Editing a nanobody against a winged helix-turn-helix protein

The starting design is a 126-residue nanobody: QVQLVESGGGLVQAGGSLRLSCAVSGRTRNIKTYGWFRQAPGKEREFVAGIIAFDSITYVADSAKGRFTISRDNAKNSVYLQMDSLKPEDTALYYCAAARSINLDRIESDDRYDYWGQGTQVTVSS

Its target is a winged helix-turn-helix domain-containing protein from unclassified Elusimicrobiota, possibly a single domain of it: MEEDIGKTAGTIWNYLNQNGPVKTIKLKSELGISNTAMFMALGWLSRENKIVITESGHSFNISLKSE

Predicted complex (target, then binder):
């Protein structure tokens, strides 16, 4: 099965909605995805103005935008 | 721990439909993914469909795309496989499986699933 950026983005959004902010290292391990798939999906979500990406040491912290 | 019991298999004519059910019991809180696999005589077990427990996003094998739908009823602790437009090559023993990890890159790999049912036979006559 090939990765679907839209589906991965949806799963990331739902993960954040249910679990709150997460670092990319943990997000990757929790979903069992490649770095490429994760960052493409994060790019998708960022372009849709759905998330905030903040640098945190050697990783990034990902959270949903509050409205 | 976790038990999976499939039902709904049977004999059906080509073009027909069946709905398989998988009753899930035990310590289900840690289950992240459910899947359906099938094994025809003399063949390796192959992925049919999968569903992510927390968001219900689904994945379907190319051979079943457009014909089979996986779904989940959390209130009944059940997973379903709706099979439409059945073909003789769909004849197989169908297994329900569950995994404690999401592991999207390997959702189709049977070695990533921790719990398995005994299977329900589906036979499609021409």
């Amino acid at each position: 099965m090939e990765e679907d950026i839209g589906k991965t983005a949806g799963t990331i959004w739902n993960y954040l909605n249910q679990n709150g902010p997460v670092k990319t290292i943990k997000l990757k391990s929790e979903l069992g995805i490649s770095n490429t798939a994760m960052f493409m999906a994060l790019g998708w979500l960022s372009r849709e103005n759905k998330i905030v990406i903040t640098e945190s040491g050697h990783s990034f912290n990902i959270s949903l935008k509050s409205e | 721990q976790v038990q999976l019991v499939e039902s709904g298999g049977g004999l059906v004519q080509a073009g027909g439909s069946l709905r398989l059910s998988c009753a899930v019991s035990g310590r289900t809180r840690n289950i992240k993914t459910y899947g359906w696999f099938r094994q025809a005589p003399g063949k390796e077990r192959e992925f049919v469909a999968g569903i992510i427990a927390f968001d219900s996003i689904t994945y379907v094998a190319d051979s079943a795309k457009g014909r089979f739908t996986i779904s989940r009823d959390n209130a009944k602790n059940s997973v379903y496989l709706q099979m439409d437009s059945l073909k003789p090559e769909d004849t197989a023993l169908y297994y329900c499986a569950a995994a404690r990890s999401i592991n999207l890159d390997r959702i189709e790999s049977d070695d990533r699933y921790d719990y398995w049912g005994q299977g329900t036979q589906v036979t499609v006559s021409s």

Numbering is sequential along each chain, not by an antibody scheme. All structures and binding effects are computed, not measured.

The binder's CDR2 loop lies along a target helix. F54 rests against target T11, N14, Y15 and Q18, D55 hydrogen bonds to T11, and I57, T58 and Y59 gather around target K7. In CDR3, residues 102 to 105 follow target L31 to S34, where a helix gives way to a loop, largely through backbone hydrogen bonds. Binder F47 and E108 touch target M1.

1. After I102Y/L104Y/D105N, the binder is predicted to hold the target far more loosely than the starting design does. Originally, I102 touches target L31, L104 touches I33, and the backbones of L104 and D105 pair with the target's. The candidate has no reliable placement. Tyrosine rings may crowd this close approach, but no edit can be singled out.

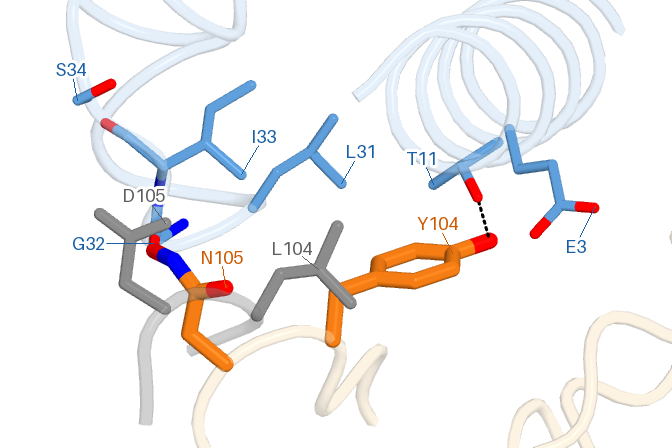
D105N and L104Y near target E3 and L31 to S34, with old side chains gray, new ones orange and target residues blue. Throughout, dashed lines are the polar contacts of just the one model drawn; the text follows the consensus of the predictions, so the two can differ.

2. Modeling suggests that F54W greatly loosens binding relative to the starting design. The phenylalanine lies on the helix between target T11 and Q18, whereas tryptophan yields no dependable pose. Its larger indole probably fits this patch poorly.

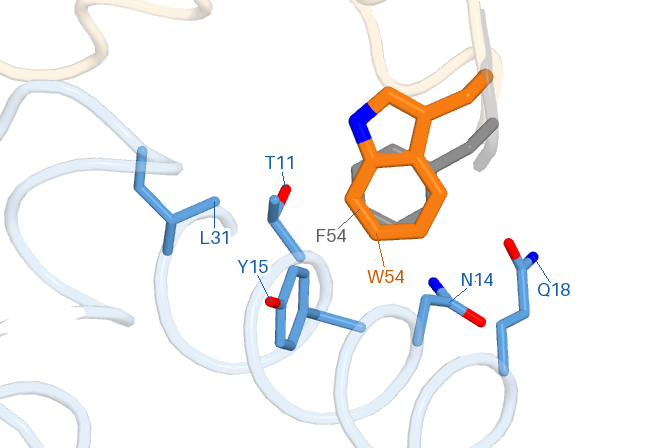
F54W beside target T11, N14, Y15 and Q18.

3. Under F54V/L104I, predicted binding is much worse than at the start, and the binder's position is uncertain. Both new side chains branch next to the backbone. Valine may fall short of target Y15 and Q18, and isoleucine may disturb the pairing with target L31 and G32, but these effects cannot be separated.

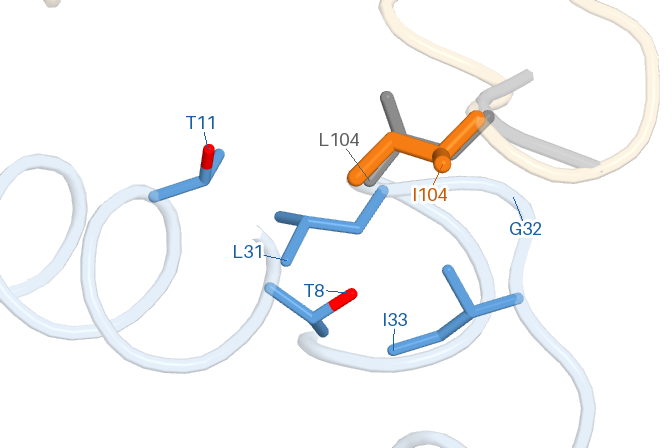
L104I beside target T8, L31, G32 and I33.

4. After E108R, the binder is expected to grip more tightly than the starting design. This CDR3 residue trades its contact with target M1 for a salt bridge to D4. Framework K65 also gains a salt bridge to target E3, and binder L104 reaches target T11. A positive charge plausibly suits this acidic end of the helix. The candidate becomes the best design so far.

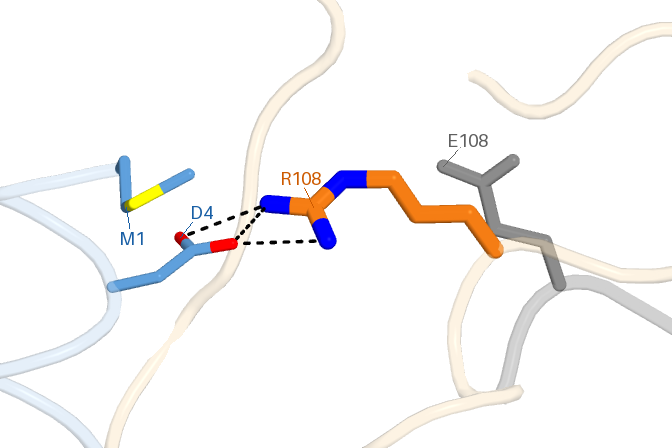
E108R with target M1 and D4.

5. The model indicates that F54S/D55Y/T58W sharply weakens binding against the best design so far. Serine removes the ring that covers the target helix, tyrosine replaces the aspartate bonded to target T11, and tryptophan adds bulk where the binder backbone meets target K7. No trustworthy complex emerges to show which matters most.

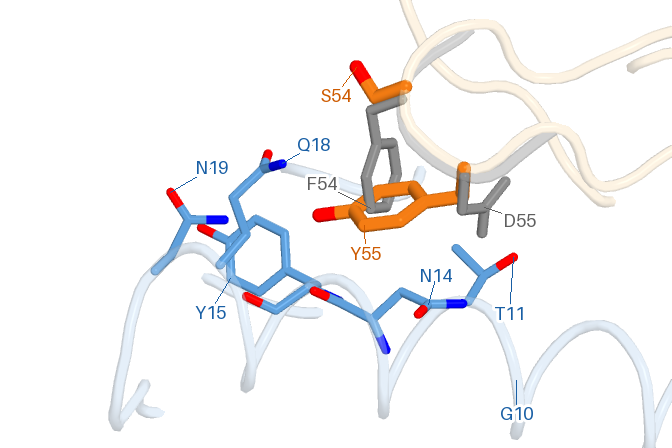
D55Y and F54S, laid onto the earlier design's pose, near target T11, N14, Y15 and Q18.

6. With N103V/D105N, computed binding is far worse than for the best design so far. Both positions previously make backbone hydrogen bonds to the target, at L31 and G32, and now only graze that segment. Binder L104, between them, loses its backbone bonds too. Side-chain edits thus seem able to unseat a backbone pairing, perhaps by reshaping CDR3, though either edit could be responsible.

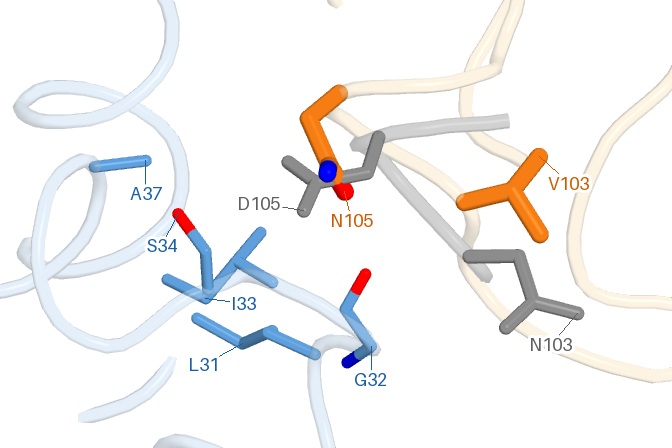
D105N and N103V along target L31 to S34.

7. After F54Y/I57S/N103Q, the predicted hold is much looser than that of the best design so far. The edits add a hydroxyl to the ring near target Y15, shrink the side chain covering target K7, G10 and T11, and lengthen the residue paired with target L31. Lost nonpolar packing may contribute, but the new contacts cannot be read reliably.

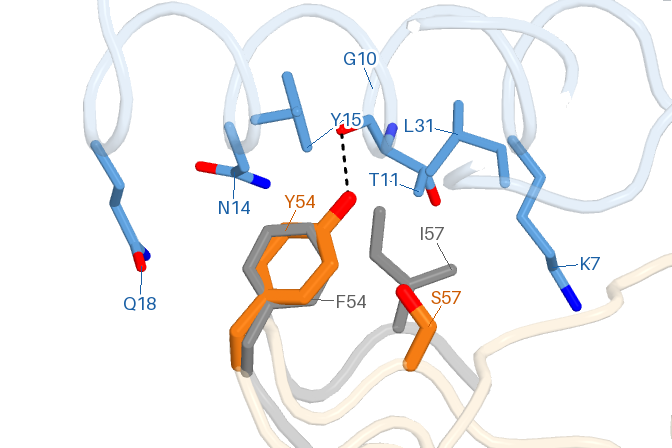
F54Y and I57S with target K7, G10, T11, Y15 and Q18.

8. Modeling suggests that F54I/D105H binds far more weakly than the best design so far. The ring on the target helix goes, as does the aspartate that hydrogen bonds to the backbone of target S34. Both binder loops change together and no settled pose results, so the cause stays open.

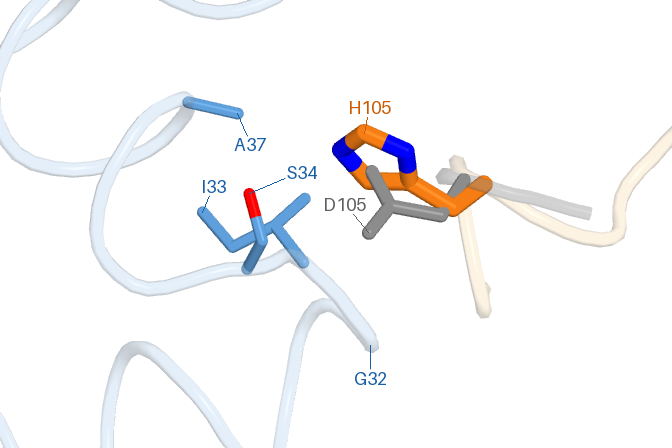
D105H beside target G32, I33, S34 and A37.

9. Under D105E, predicted binding is essentially unchanged. Glutamate keeps the backbone bond to target G32 and the hydrogen bond to S34, while its packing shifts from I33 to S34. Binder N103 loses its backbone bond to target L31. The longer acid appears tolerated, but the E108R design remains the best so far.

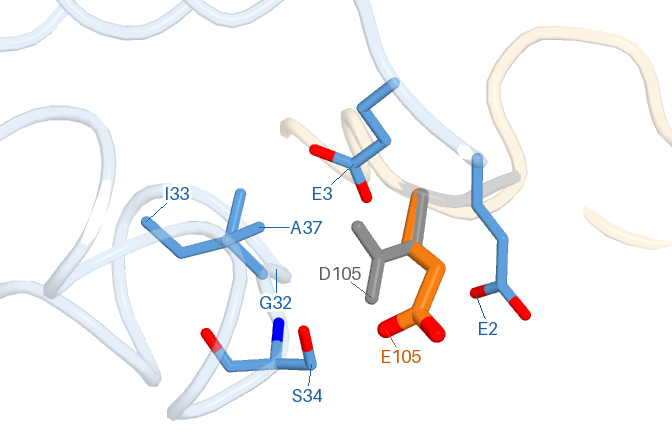
D105E near target E3 and G32 to S34.

10. After F54D/D55Y/D105E, the binder is predicted to hold on about as tightly as the best design so far. D54 only brushes target Q18, but Y55 lies against T11 and N14 and hydrogen bonds to Q18, and binder I52 reaches T11. These contacts may compensate for the missing phenylalanine. E105 stays paired with target G32, while N103 again loses its bond to L31. The edits are not kept.

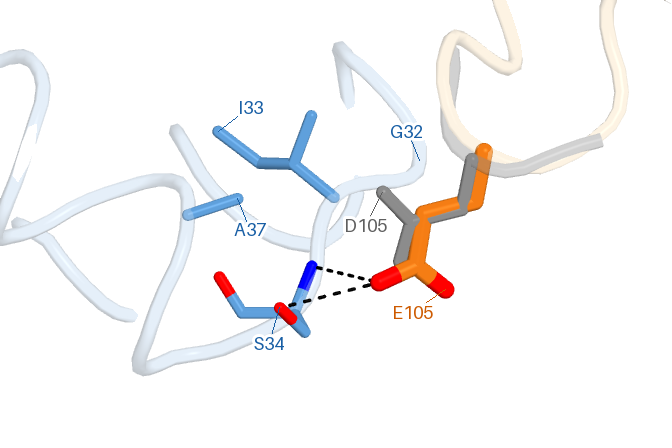
D105E with target G32, I33, S34 and A37.

11. The modeled complex suggests that F54L/D105E/R112A tightens binding over the best design so far. L54 covers less of the helix, keeping target Y15 and Q18, and its backbone bonds to Q18. Binder D55 takes over packing against target T11 from I57. E105 retains the bond to target G32 but not to S34, and N103 loses its bond to L31. Position 112 has no lasting target contact before or after. The contacts do not reveal which edit helps, and all are carried forward.

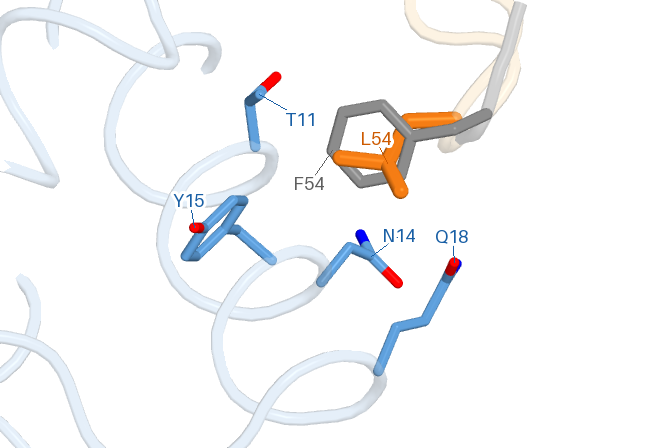
F54L against target T11, N14, Y15 and Q18.

12. With L54I/Y59K, expected binding is far worse than for the best design so far, with no credible pose. Isoleucine moves the branch point of the side chain touching target Y15 and Q18. Lysine replaces a ring resting on target K7 with a like charge. Either poor shape or repulsion could explain the loss.

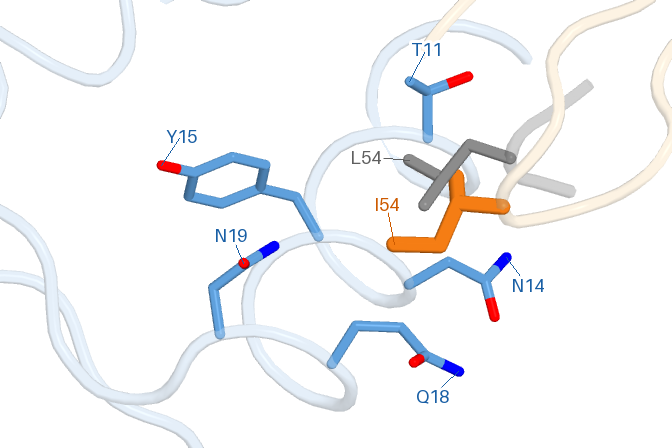
L54I near target N14, Y15 and Q18.

13. After L54N/E105S/R108K, the computed grip is much weaker than that of the best design so far. Position 54 turns polar beside target Y15, position 105 loses its acid near target I33, and lysine replaces the arginine bridging to target D4. Keeping a positive charge at 108 is apparently not enough here, but the binder cannot be placed well enough to say more.

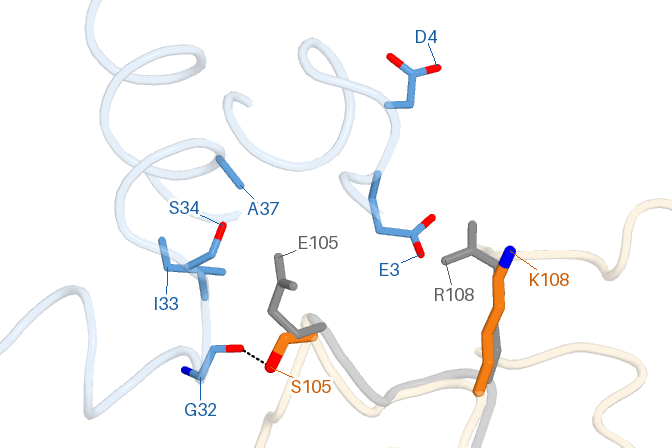
E105S and R108K with target E3, D4 and G32 to S34.

14. The model indicates that I52L/D111S strengthens binding over the best design so far. L52 settles against target T11, which I52 does not steadily reach in that design, while binder L104 gives up its T11 contact. Leucine's shape may suit the helix better. Position 111 has no consistent target contact, though removing an acid could help indirectly near an acidic patch. Both edits are kept.

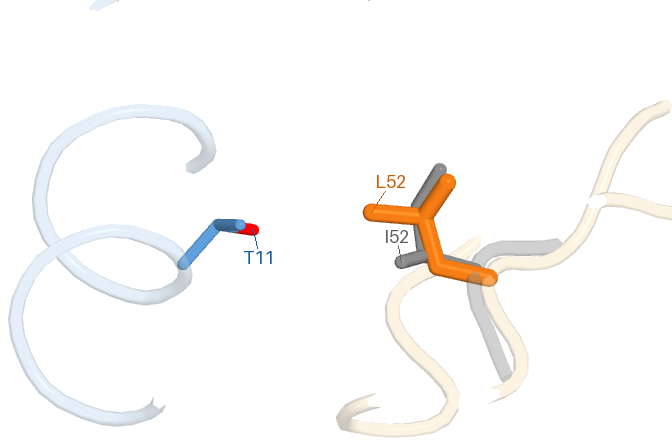
I52L beside target T11.

15. Under L54Y/Y59F/I102T, predicted binding falls far below that of the best design so far, and the pose is unresolved. The edits add bulk at target Y15 and Q18, remove a hydroxyl from the ring on target K7, and put a smaller, polar residue against target L31. Any of these could contribute.

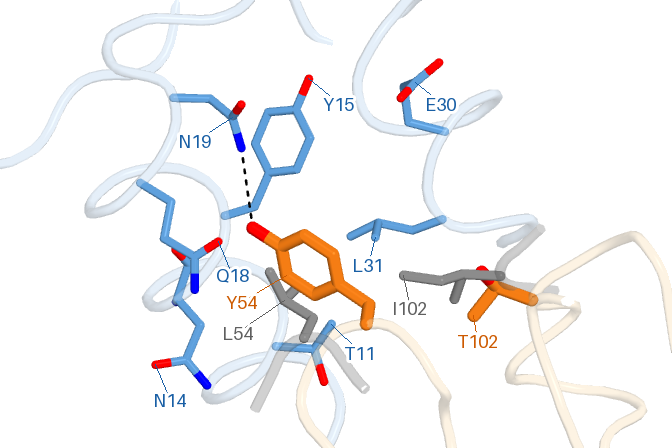
L54Y and I102T near target Y15, Q18, E30 and L31.

16. After L52Y/Y59F, the binder is expected to hold far more loosely than the best design so far, again without a dependable pose. Tyrosine may be too large for the space at target T11, or the ring beside target K7 may need its hydroxyl. Y59F is shared with the previous candidate but never tested alone.

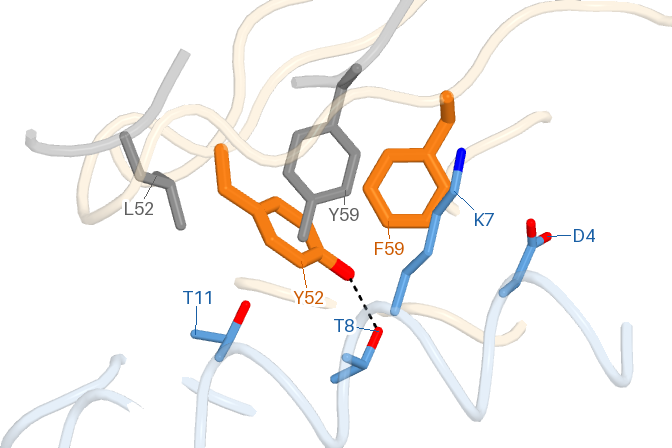
Y59F and L52Y with target D4, K7, T8 and T11.

The best design overall is candidate 14, carrying I52L/F54L/D105E/E108R/D111S/R112A: QVQLVESGGGLVQAGGSLRLSCAVSGRTRNIKTYGWFRQAPGKEREFVAGILALDSITYVADSAKGRFTISRDNAKNSVYLQMDSLKPEDTALYYCAAARSINLERIRSDSAYDYWGQGTQVTVSS

It is predicted to bind far better than the start, with moderate confidence in the modeled interface.

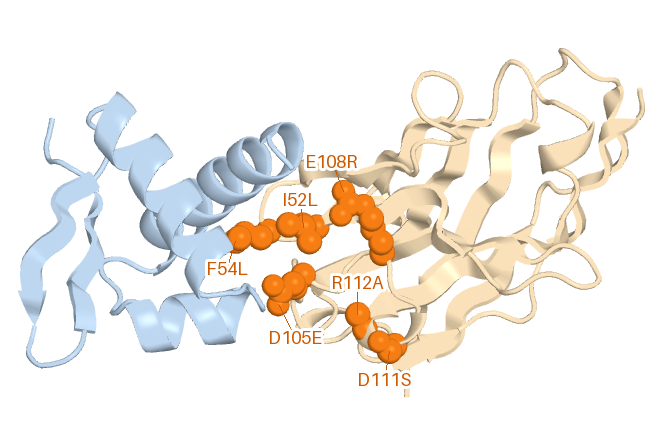
The final complex, with the target pale blue, the binder pale orange and side chains that differ from the start as orange spheres.

Against this target, the predictions favor positive charges facing the acidic start of the helix: binder R108 at target D4 and K65 at E3. E108R is the only gain traced to a single edit. Farther along, they favor medium-sized nonpolar side chains, with L52 on target T11, L54 on Y15 and Q18, and I57 on K7 and G10, supported by D55 at T11 and by T58 and Y59 at K7. In CDR3, they favor intact backbone pairing with target L31 and G32, aliphatic residues at 102 and 104, and either acid at 105.

The predictions disfavor tryptophan at 54. Less certainly, since these edits come only in combinations, they disfavor tyrosine or beta-branched residues at 54, tyrosine at 52, replacing Y59, altering residues 102 to 104, and removing the acid at 105.